Reading a minibinder interface on a fungal peptidase A2 domain

The binder covers a mixed surface on a peptidase A2 domain-containing protein from Polyporaceae: a short helix, neighbouring strands and loops rich in charged residues. It is a 74-residue minibinder with four helices. Nothing here is measured in an experiment; all structures and binding effects are computational predictions.

Target sequence: MERVSVPREHSANVRRKSTTPITVQPYRDPQLHSTLCALININGTDAYTLFDTGSTTDSITPEFAHISRAPKIVLEEQVVLQLGCSGSRSKINYGTRVPVKVGPISEQVYFDIVNLDRYDCVIGTPFMTQYGVVLDMHNRHIIVKGTVIPAFTIEEDKAVCKDRKTDNRSLGPFKASQ

Starting binder sequence: MTEEELREEIRRLLERISEIAGYPLPVEEELALLKTKKELEHQVGFFEYMLEQVIEKAENGGFFYRRRYEKLYN

Predicted structure:
């Protein structure tokens, strides 16, 4: 299983503390550099959702699972795929199977419950393959079984991200383990 | 563990999650939803997992979106 990566916008493409001149990344045109997101209804609660063909799992955050009252299924996988060999792997993970309403579908869908940054949910290849999702990046359409669903325009997505950042709580030095 | 010990553990876990994440978790309302020892044991497991995830996110400089989850806080 792959984890959805954090966007490049705070980007390591700007080099710091180098003895060589810093190379500046080209202008990032929002029309070309925006992800494709929508709200989808998961267990009765709207989720800020990324549609990501690079993710081999459908996922929601623990916070979203709790707040939406999703049932928690214990996953007894002894070893999760060792992407990156992070060493932070838990031996016990959780998942859920819950109703999802998007476009013409209203189905029970399985999600892994894992950390995501920025998103409540990532829709990956399992959902998109099962339900015939087409992503039209040129027109910024998400098409589910032939029906175009409401996807955020670039300006709408910027507004959602701005609101989430102003609602954001950044913790100082970690103190829960103290 | 007895049911009372499980309830106290849930209280402790929710308080720790709330302290780190900054969103309020109404402990007594959460406990009121749990009627059997099996339900309590299951919720202890999930809140332990949630705490581990919240700690990892905080250590990696992640952010918590308090207002986004108004259903829980209302």
């Amino acid at each position: 299983m792959e984890r959805v990566s954090v966007p490049r916008e705070h980007s390591a493409n700007v080099r710091r503390k180098s003895t060589t001149p810093i190379t500046v990344q080209p202008y990032r045109d929002p029309q070309l550099h925006s992800t494709l997101c929508a709200l989808i209804n998961i267990n009765g609660t709207d989720a800020y959702t990324l549609f990501d063909t690079g993710s081999t799992t459908d996922s929601i955050t623990p916070e979203f699972a709790h707040i939406s009252r999703a049932p928690k299924i214990v996953l007894e996988e002894q070893v999760v795929l060792q992407l990156g060999c992070s060493g932070s792997r838990s031996k016990i993970n959780y998942g859920t199977r819950v109703p999802v309403k998007v476009g013409p579908i209203s189905e029970q869908v399985y999600f892994d419950i894992v950390n995501l940054d920025r998103y409540d949910c990532v829709i990956g290849t399992p959902f998109m393959t099962q339900y015939g999702v087409v992503l039209d990046m040129h027109n910024r359409h998400i098409i589910v079984k032939g029906t175009v669903i409401p996807a955020f325009t670039i300006e709408e997505d910027k507004a959602v991200c701005k609101d989430r950042k102003t609602d954001n709580r950044s913790l100082g030095p970690f103190k829960a383990s103290q | 563990m007895t049911e009372e010990e499980l309830r106290e553990e849930i209280r402790r876990l929710l308080e720790r999650i709330s302290e780190i994440a900054g969103y309020p978790l109404p402990v007594e309302e959460e406990l009121a939803l749990l009627k059997t020892k099996k339900e309590l044991e299951h919720q202890v497991g999930f809140f332990e997992y949630m705490l581990e995830q919240v700690i990892e996110k905080a250590e990696n400089g992640g952010f918590f979106y308090r207002r986004r989850y108004e259903k829980l806080y209302n």

Each variant is built on and compared with the reference, the best design so far, which is initially the starting binder. Replacements are always in the binder, and target residues are marked as such.

Problem: The G45Y variant, altered in helix 3, is claimed to be a better predicted binder than the reference. Agree or disagree?

Solution: Disagree; it is predicted to bind worse. The backbone of G45 hydrogen bonds to target Y94, whereas tyrosine loses that bond and only grazes the residue. A bulky ring probably hinders the close approach that glycine allows.

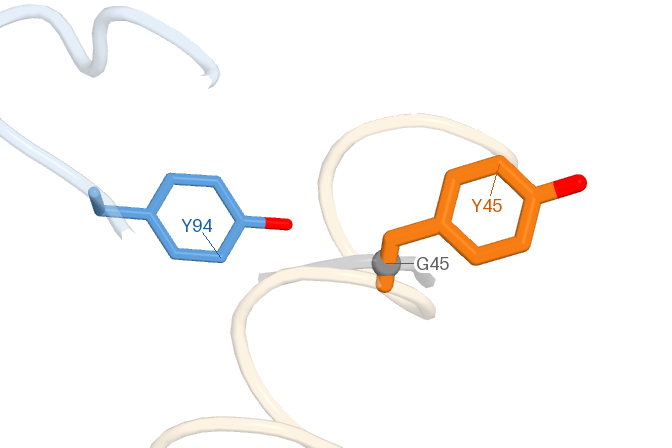
G45Y beside target Y94, with the old side chain gray, the new one orange and target residues blue. These views use one predicted model apiece and draw its polar contacts as dashes; the text goes by what most predictions agree on, which may be fewer bonds.

Problem: Does Y23Q, in the loop after helix 1, improve predicted binding?

Solution: No, it makes it far worse. Y23 rests against target E63, and with glutamine the binder has no reliable placement. The broad aromatic ring may give support that a flexible amide cannot.

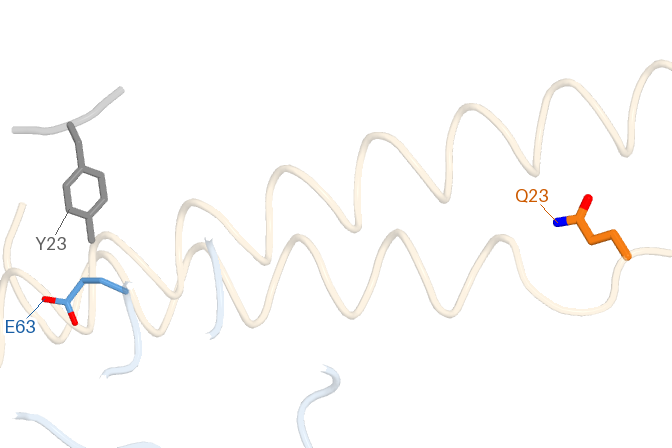
Y23Q laid onto the reference pose, with target E63.

Problem: Up, down or flat: how does Q53H+E59R, in helix 3, affect predicted binding?

Solution: Up, and this variant becomes the reference. Histidine keeps the glutamine's packing on target P62 and N115 but drops its hydrogen bonds to N115. E59 lies against target F174, while R59 finds no lasting partner. Elsewhere, Y49 gains contact with target P62, V54 with target E63 and K57 with target D117. Closer seating of helix 3 may explain the gain, though neither replacement can be credited alone.

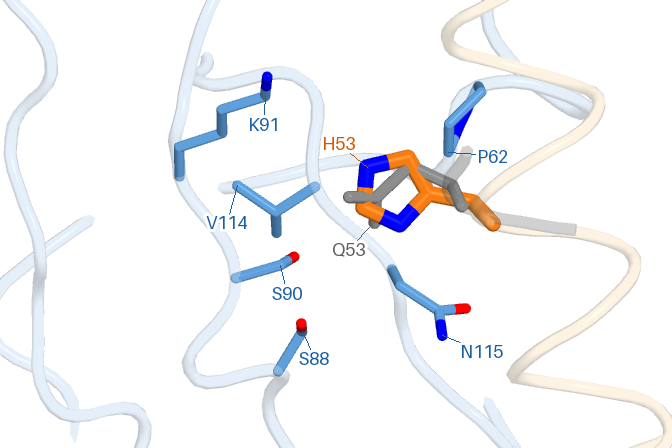
Q53H with target residues including P62, V114 and N115.

Problem: How does K57Y+F64Y, in helix 3 and the following loop, look for predicted binding?

Solution: Poor; it deteriorates sharply. Tyrosine at 57 still touches target D117 but cannot replace the lysine's salt bridge to target E63. Position 64 only skims the target with either ring. The binder shifts, and H42 and G45 lose their hydrogen bonds to target K72 and Y94. Removing a positive charge between acidic residues is a plausible cause.

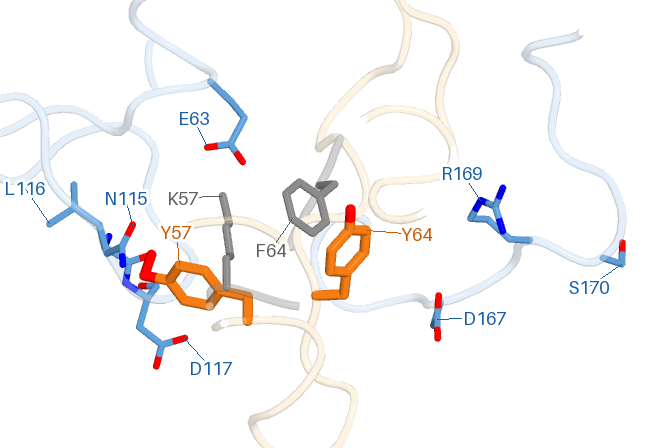
K57Y+F64Y with target residues including E63, D117 and D167.

Problem: Is predicted binding diminished by K57T+G62R, in the same helix and loop?

Solution: Yes, greatly. The short threonine reaches neither target E63 nor D117. Where G62 just brushes target D117, arginine lies against it and target R118, bringing like charges together. The binder moves, and although Y69 gains a hydrogen bond to target D120, F63 loses its backbone bond to target D117. Either replacement could be responsible.

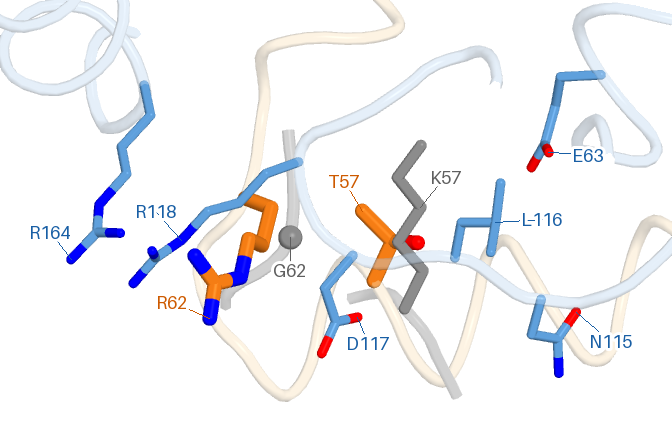
K57T+G62R with target residues including E63, D117 and R118.

Problem: Does M50T+A58V, in helix 3, compromise predicted recognition of the target?

Solution: Yes, severely. M50 spans target P62 and E63, but threonine reaches only P62. Neither residue at 58 makes a persistent contact. The binder shifts, parting Y49 from target I113 and R68 from target D120. Shortening the methionine probably matters, and both new residues are beta-branched, which helices tend to disfavor.

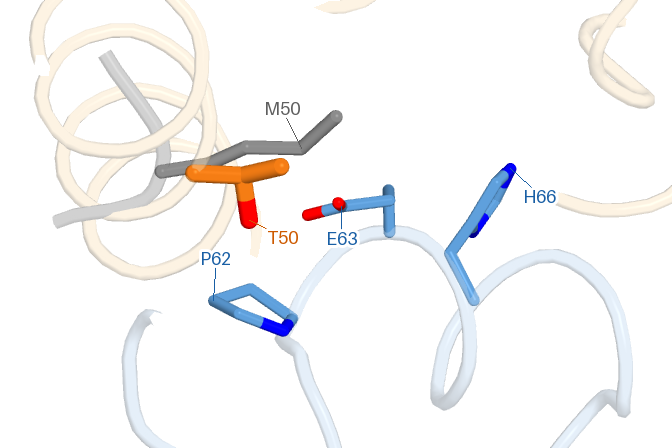
M50T with target P62, E63 and H66.

Problem: The G62W variant, altered in the loop after helix 3, is claimed to be a better predicted binder. Agree or disagree?

Solution: Disagree; it is expected to bind worse. Tryptophan covers target D117, R118 and K165, far more than glycine does. Yet the binder moves, and F63 loses both its backbone bond to target D117 and its packing on target R118. The same losses accompany G62R, suggesting that this loop needs glycine's small size or flexibility.

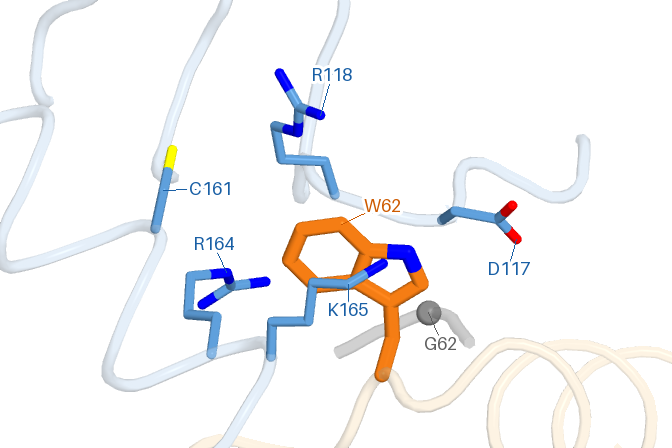
G62W with target residues including D117, R118 and K165.

Problem: Does Y49K+G61F, in helix 3 and the following loop, improve predicted binding?

Solution: No, it makes it much worse, leaving no dependable pose. Y49 nestles among target P62, N93, Y94 and I113 and hydrogen bonds to the I113 backbone. Lysine seems ill suited to that largely nonpolar patch. G61 has no stable contact, but phenylalanine there could also distort the loop.

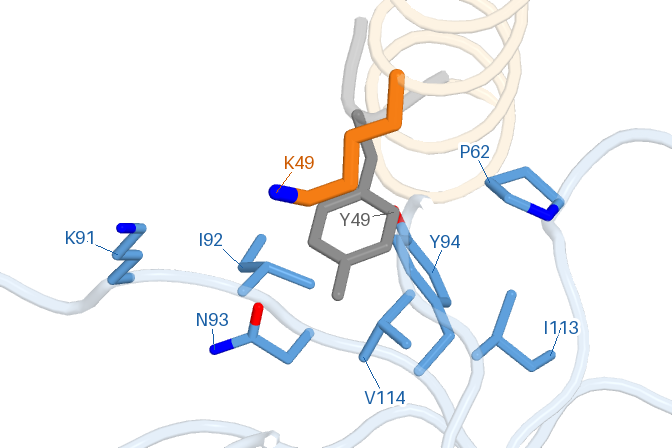
Y49K with target residues including P62, N93, Y94 and I113.

Problem: Up, down or flat: how does E56Y+L72R, in helices 3 and 4, affect predicted binding?

Solution: Down. Position 56 stays peripheral, grazing target N115 before and target D117 after. L72 sits on target I67, a hydrophobic contact that the charged arginine gives up. V54 and Y69 also leave target E63. Losing the leucine is the likelier cause, though it is not tested alone.

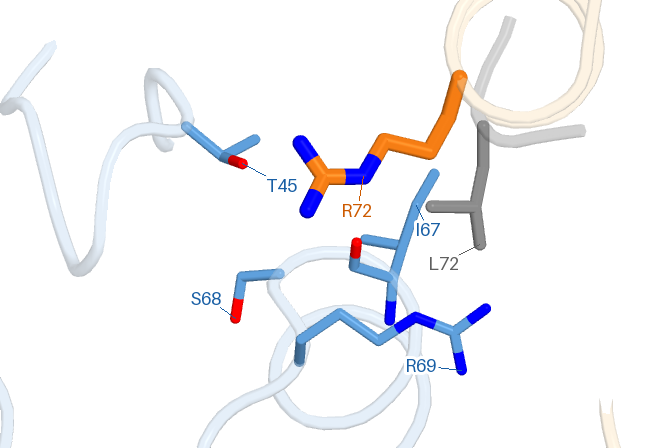
L72R with target residues including I67 and R69.

Problem: How does E30I+L72I, in helices 2 and 4, look for predicted binding?

Solution: Poor; it deteriorates greatly, and the binder cannot be placed with confidence. E30 hydrogen bonds to target H66 and forms a salt bridge with target R69, and isoleucine can do neither. At 72, isoleucine stays hydrophobic but changes the shape offered to target I67. The polar loss looks the more serious.

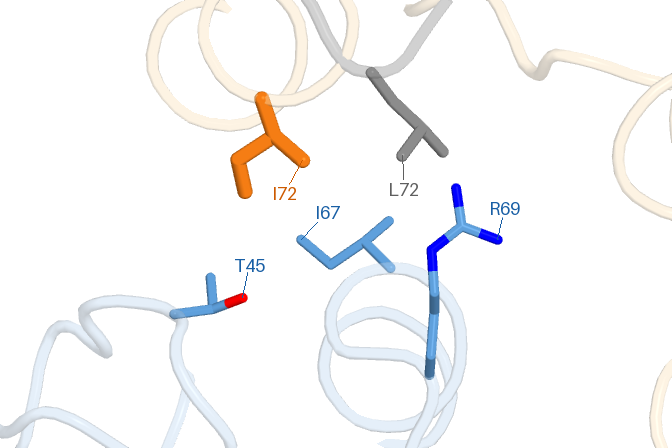
L72I with target T45, I67 and R69.

Problem: Is predicted binding diminished by E30R, in helix 2?

Solution: Yes, drastically, and no trustworthy pose emerges. Arginine puts a positive charge where glutamate pairs with target H66 and the positive R69. This lone replacement supports the inference that position 30 needs an acid.

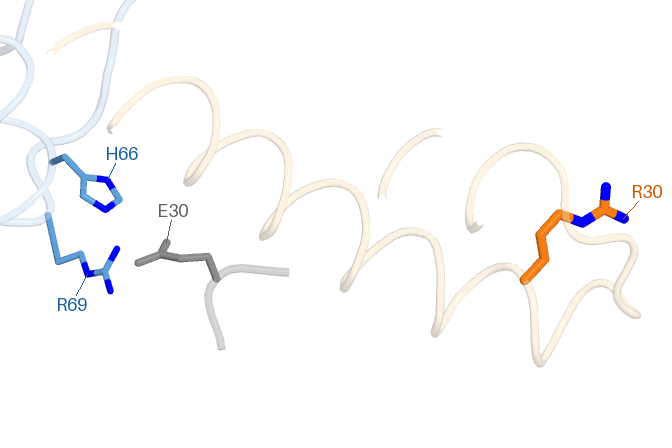
E30R laid onto the reference pose, with target H66 and R69.

Problem: Does Q43D, in helix 3, compromise predicted recognition?

Solution: No, recognition improves, and this variant becomes the reference. Neither glutamine nor aspartate holds a steady target contact, so no direct interaction explains the gain. The binder shifts: F63 meets target C161 and Y69 hydrogen bonds to target D120, while E30 loses its bond to target H66 and V54 leaves target E63. Attraction to the positive target K72 is one possible influence.

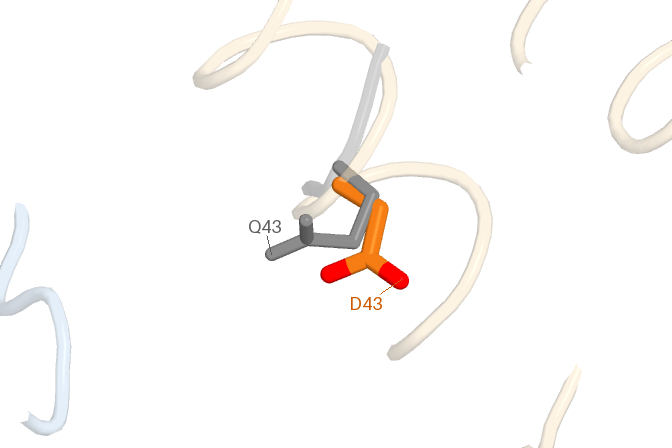
Q43D, with no target residue close enough to be drawn.

Problem: The K57H+Y65L variant, altered in helix 3 and the following loop, is claimed to be a better predicted binder. Agree or disagree?

Solution: Disagree; it is predicted to bind far worse. K57 pairs with target E63, hydrogen bonds to the target L116 backbone and touches target D117, whereas histidine merely grazes E63. Y65 lies on target Y48 and V160 and bonds to the target R118 backbone; leucine, with no ring or hydroxyl, touches target D120 instead. The binder moves, and D43 gains a salt bridge to target K72 as H42 lets go of it. Both replacements probably cost something.

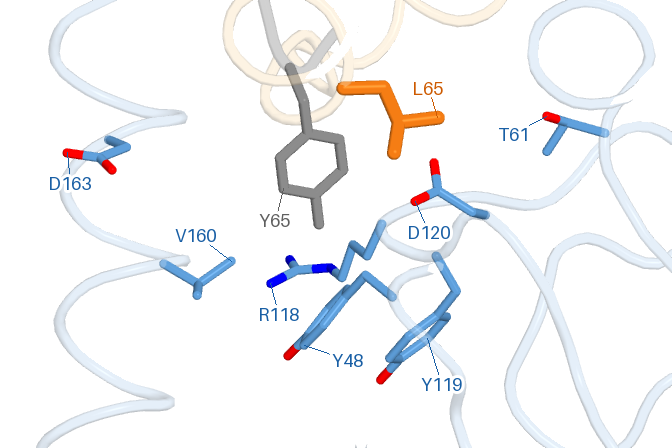
Y65L with target residues including Y48, R118, D120 and V160.

Problem: Does V54Y+Y69K, in helices 3 and 4, improve predicted binding?

Solution: No, it makes it far worse. Tyrosine at 54 turns a glancing contact with target E63 into a hydrogen bond. However, lysine at 69 loses the ring's packing on target E63 and I67 and its bond to target D120. In the shifted complex, Y23 also bonds to target E63, while K57 loses its salt bridge there. The new bonds apparently cannot make up for these losses.

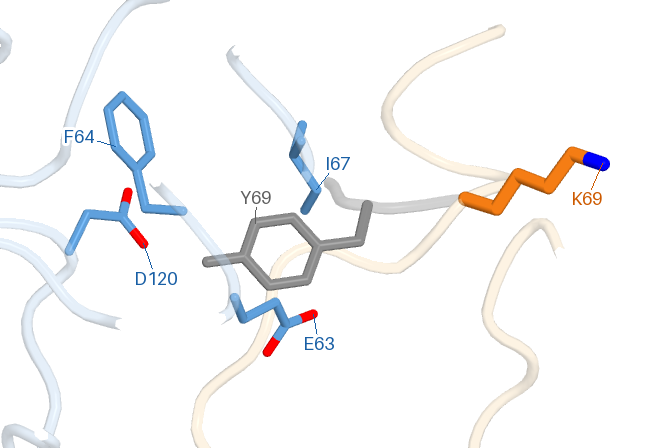
Y69K with target E63, F64, I67 and D120.

Problem: Up, down or flat: how does G45M+F46L, in helix 3, affect predicted binding?

Solution: Down, steeply, with no credible pose. Both original residues hydrogen bond through their backbones to target Y94, and the F46 ring fits among target P62, K72, Y94 and I113. Leucine may underfill that space, while methionine may crowd position 45, as tyrosine appears to.

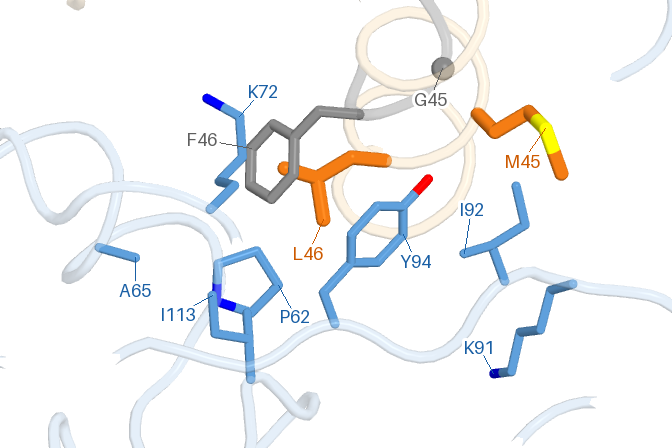
G45M+F46L with target residues including P62, K72, Y94 and I113.

Problem: How does H42V, in helix 3, look for predicted binding?

Solution: Poor; it deteriorates. H42 rests on target K72 and hydrogen bonds to its backbone, while the short, nonpolar valine does neither. Y49 also leaves target N93, and N60 and F63 lose bonds to target D117, suggesting that histidine helps align the whole helix.

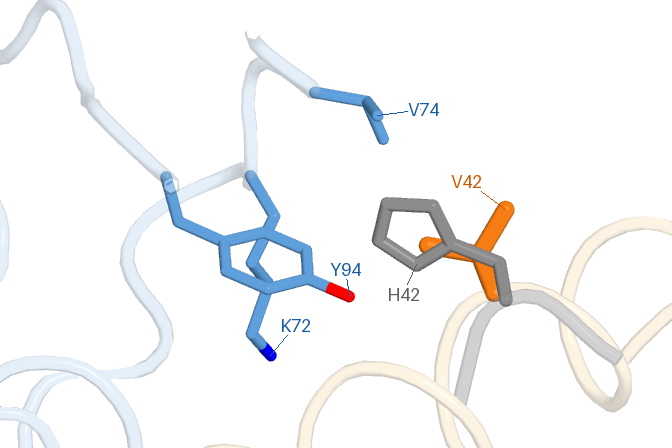
H42V with target K72, V74 and Y94.

Problem: Is predicted binding diminished by L25I+R68L, in the loop after helix 1 and in helix 4?

Solution: No; it is greatly enhanced, and this variant becomes the reference. Position 25 goes from grazing target H66 to no regular contact. R68 bonds to the target D46 backbone and pairs with target D120, whereas leucine settles against target E63, F64 and I67. As the binder shifts, Y23 engages target K165 and E30 regains target H66, though M50 leaves that histidine and Y69 loses target D120. Covering a hydrophobic patch plausibly outweighs the lost salt bridge, but L25I may contribute too.

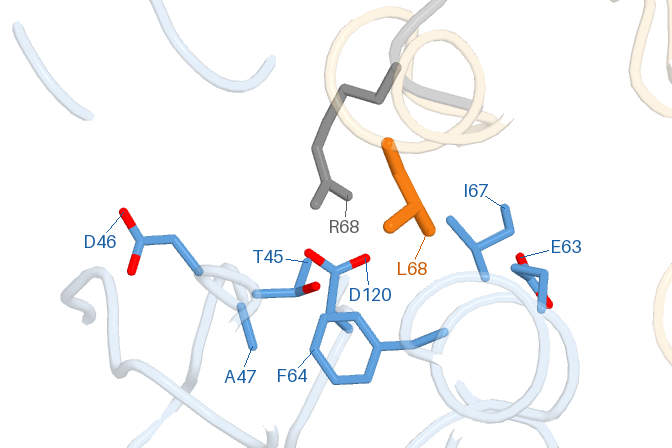
R68L with target residues including D46, E63, F64, I67 and D120.

The best design overall carries L25I+Q43D+Q53H+E59R+R68L. It is predicted to bind far better than the starting binder, with a confidently modelled interface.

Final binder sequence: MTEEELREEIRRLLERISEIAGYPIPVEEELALLKTKKELEHDVGFFEYMLEHVIEKARNGGFFYRRLYEKLYN

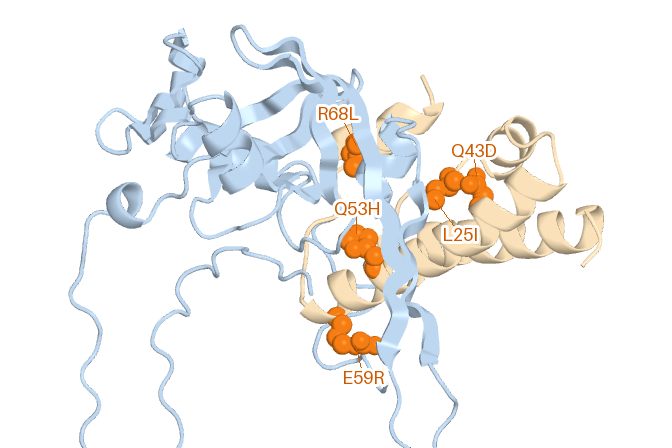
The final complex, with the target pale blue, the binder pale orange and side chains that differ from the start as orange spheres.

On this target, the predictions favor a core of aromatic F46 and Y49 against target P62, Y94 and I113, with a long M50 over target P62 and E63. They favor a second, hydrophobic patch in which L68, Y69 and L72 cover target I67. Rings also appear useful at Y23, against target K165, and at Y65, against target Y48 and V160.

Around these patches, they favor matched polar groups: acidic E30 for target H66 and R69, H42 and acidic D43 for target K72, H53 for target E63 and N115, and positive K57 for target E63. In the final model, R66 and R67 also pair with target D163 and D120. Many of these preferences come from paired replacements and remain tentative.

The predictions argue against bulk at G45 or G62, a positive charge at 30, and trading the contacting rings or L72 for charged side chains. An added contact seems of little value when it displaces the backbone hydrogen bonds to target Y94 or D117.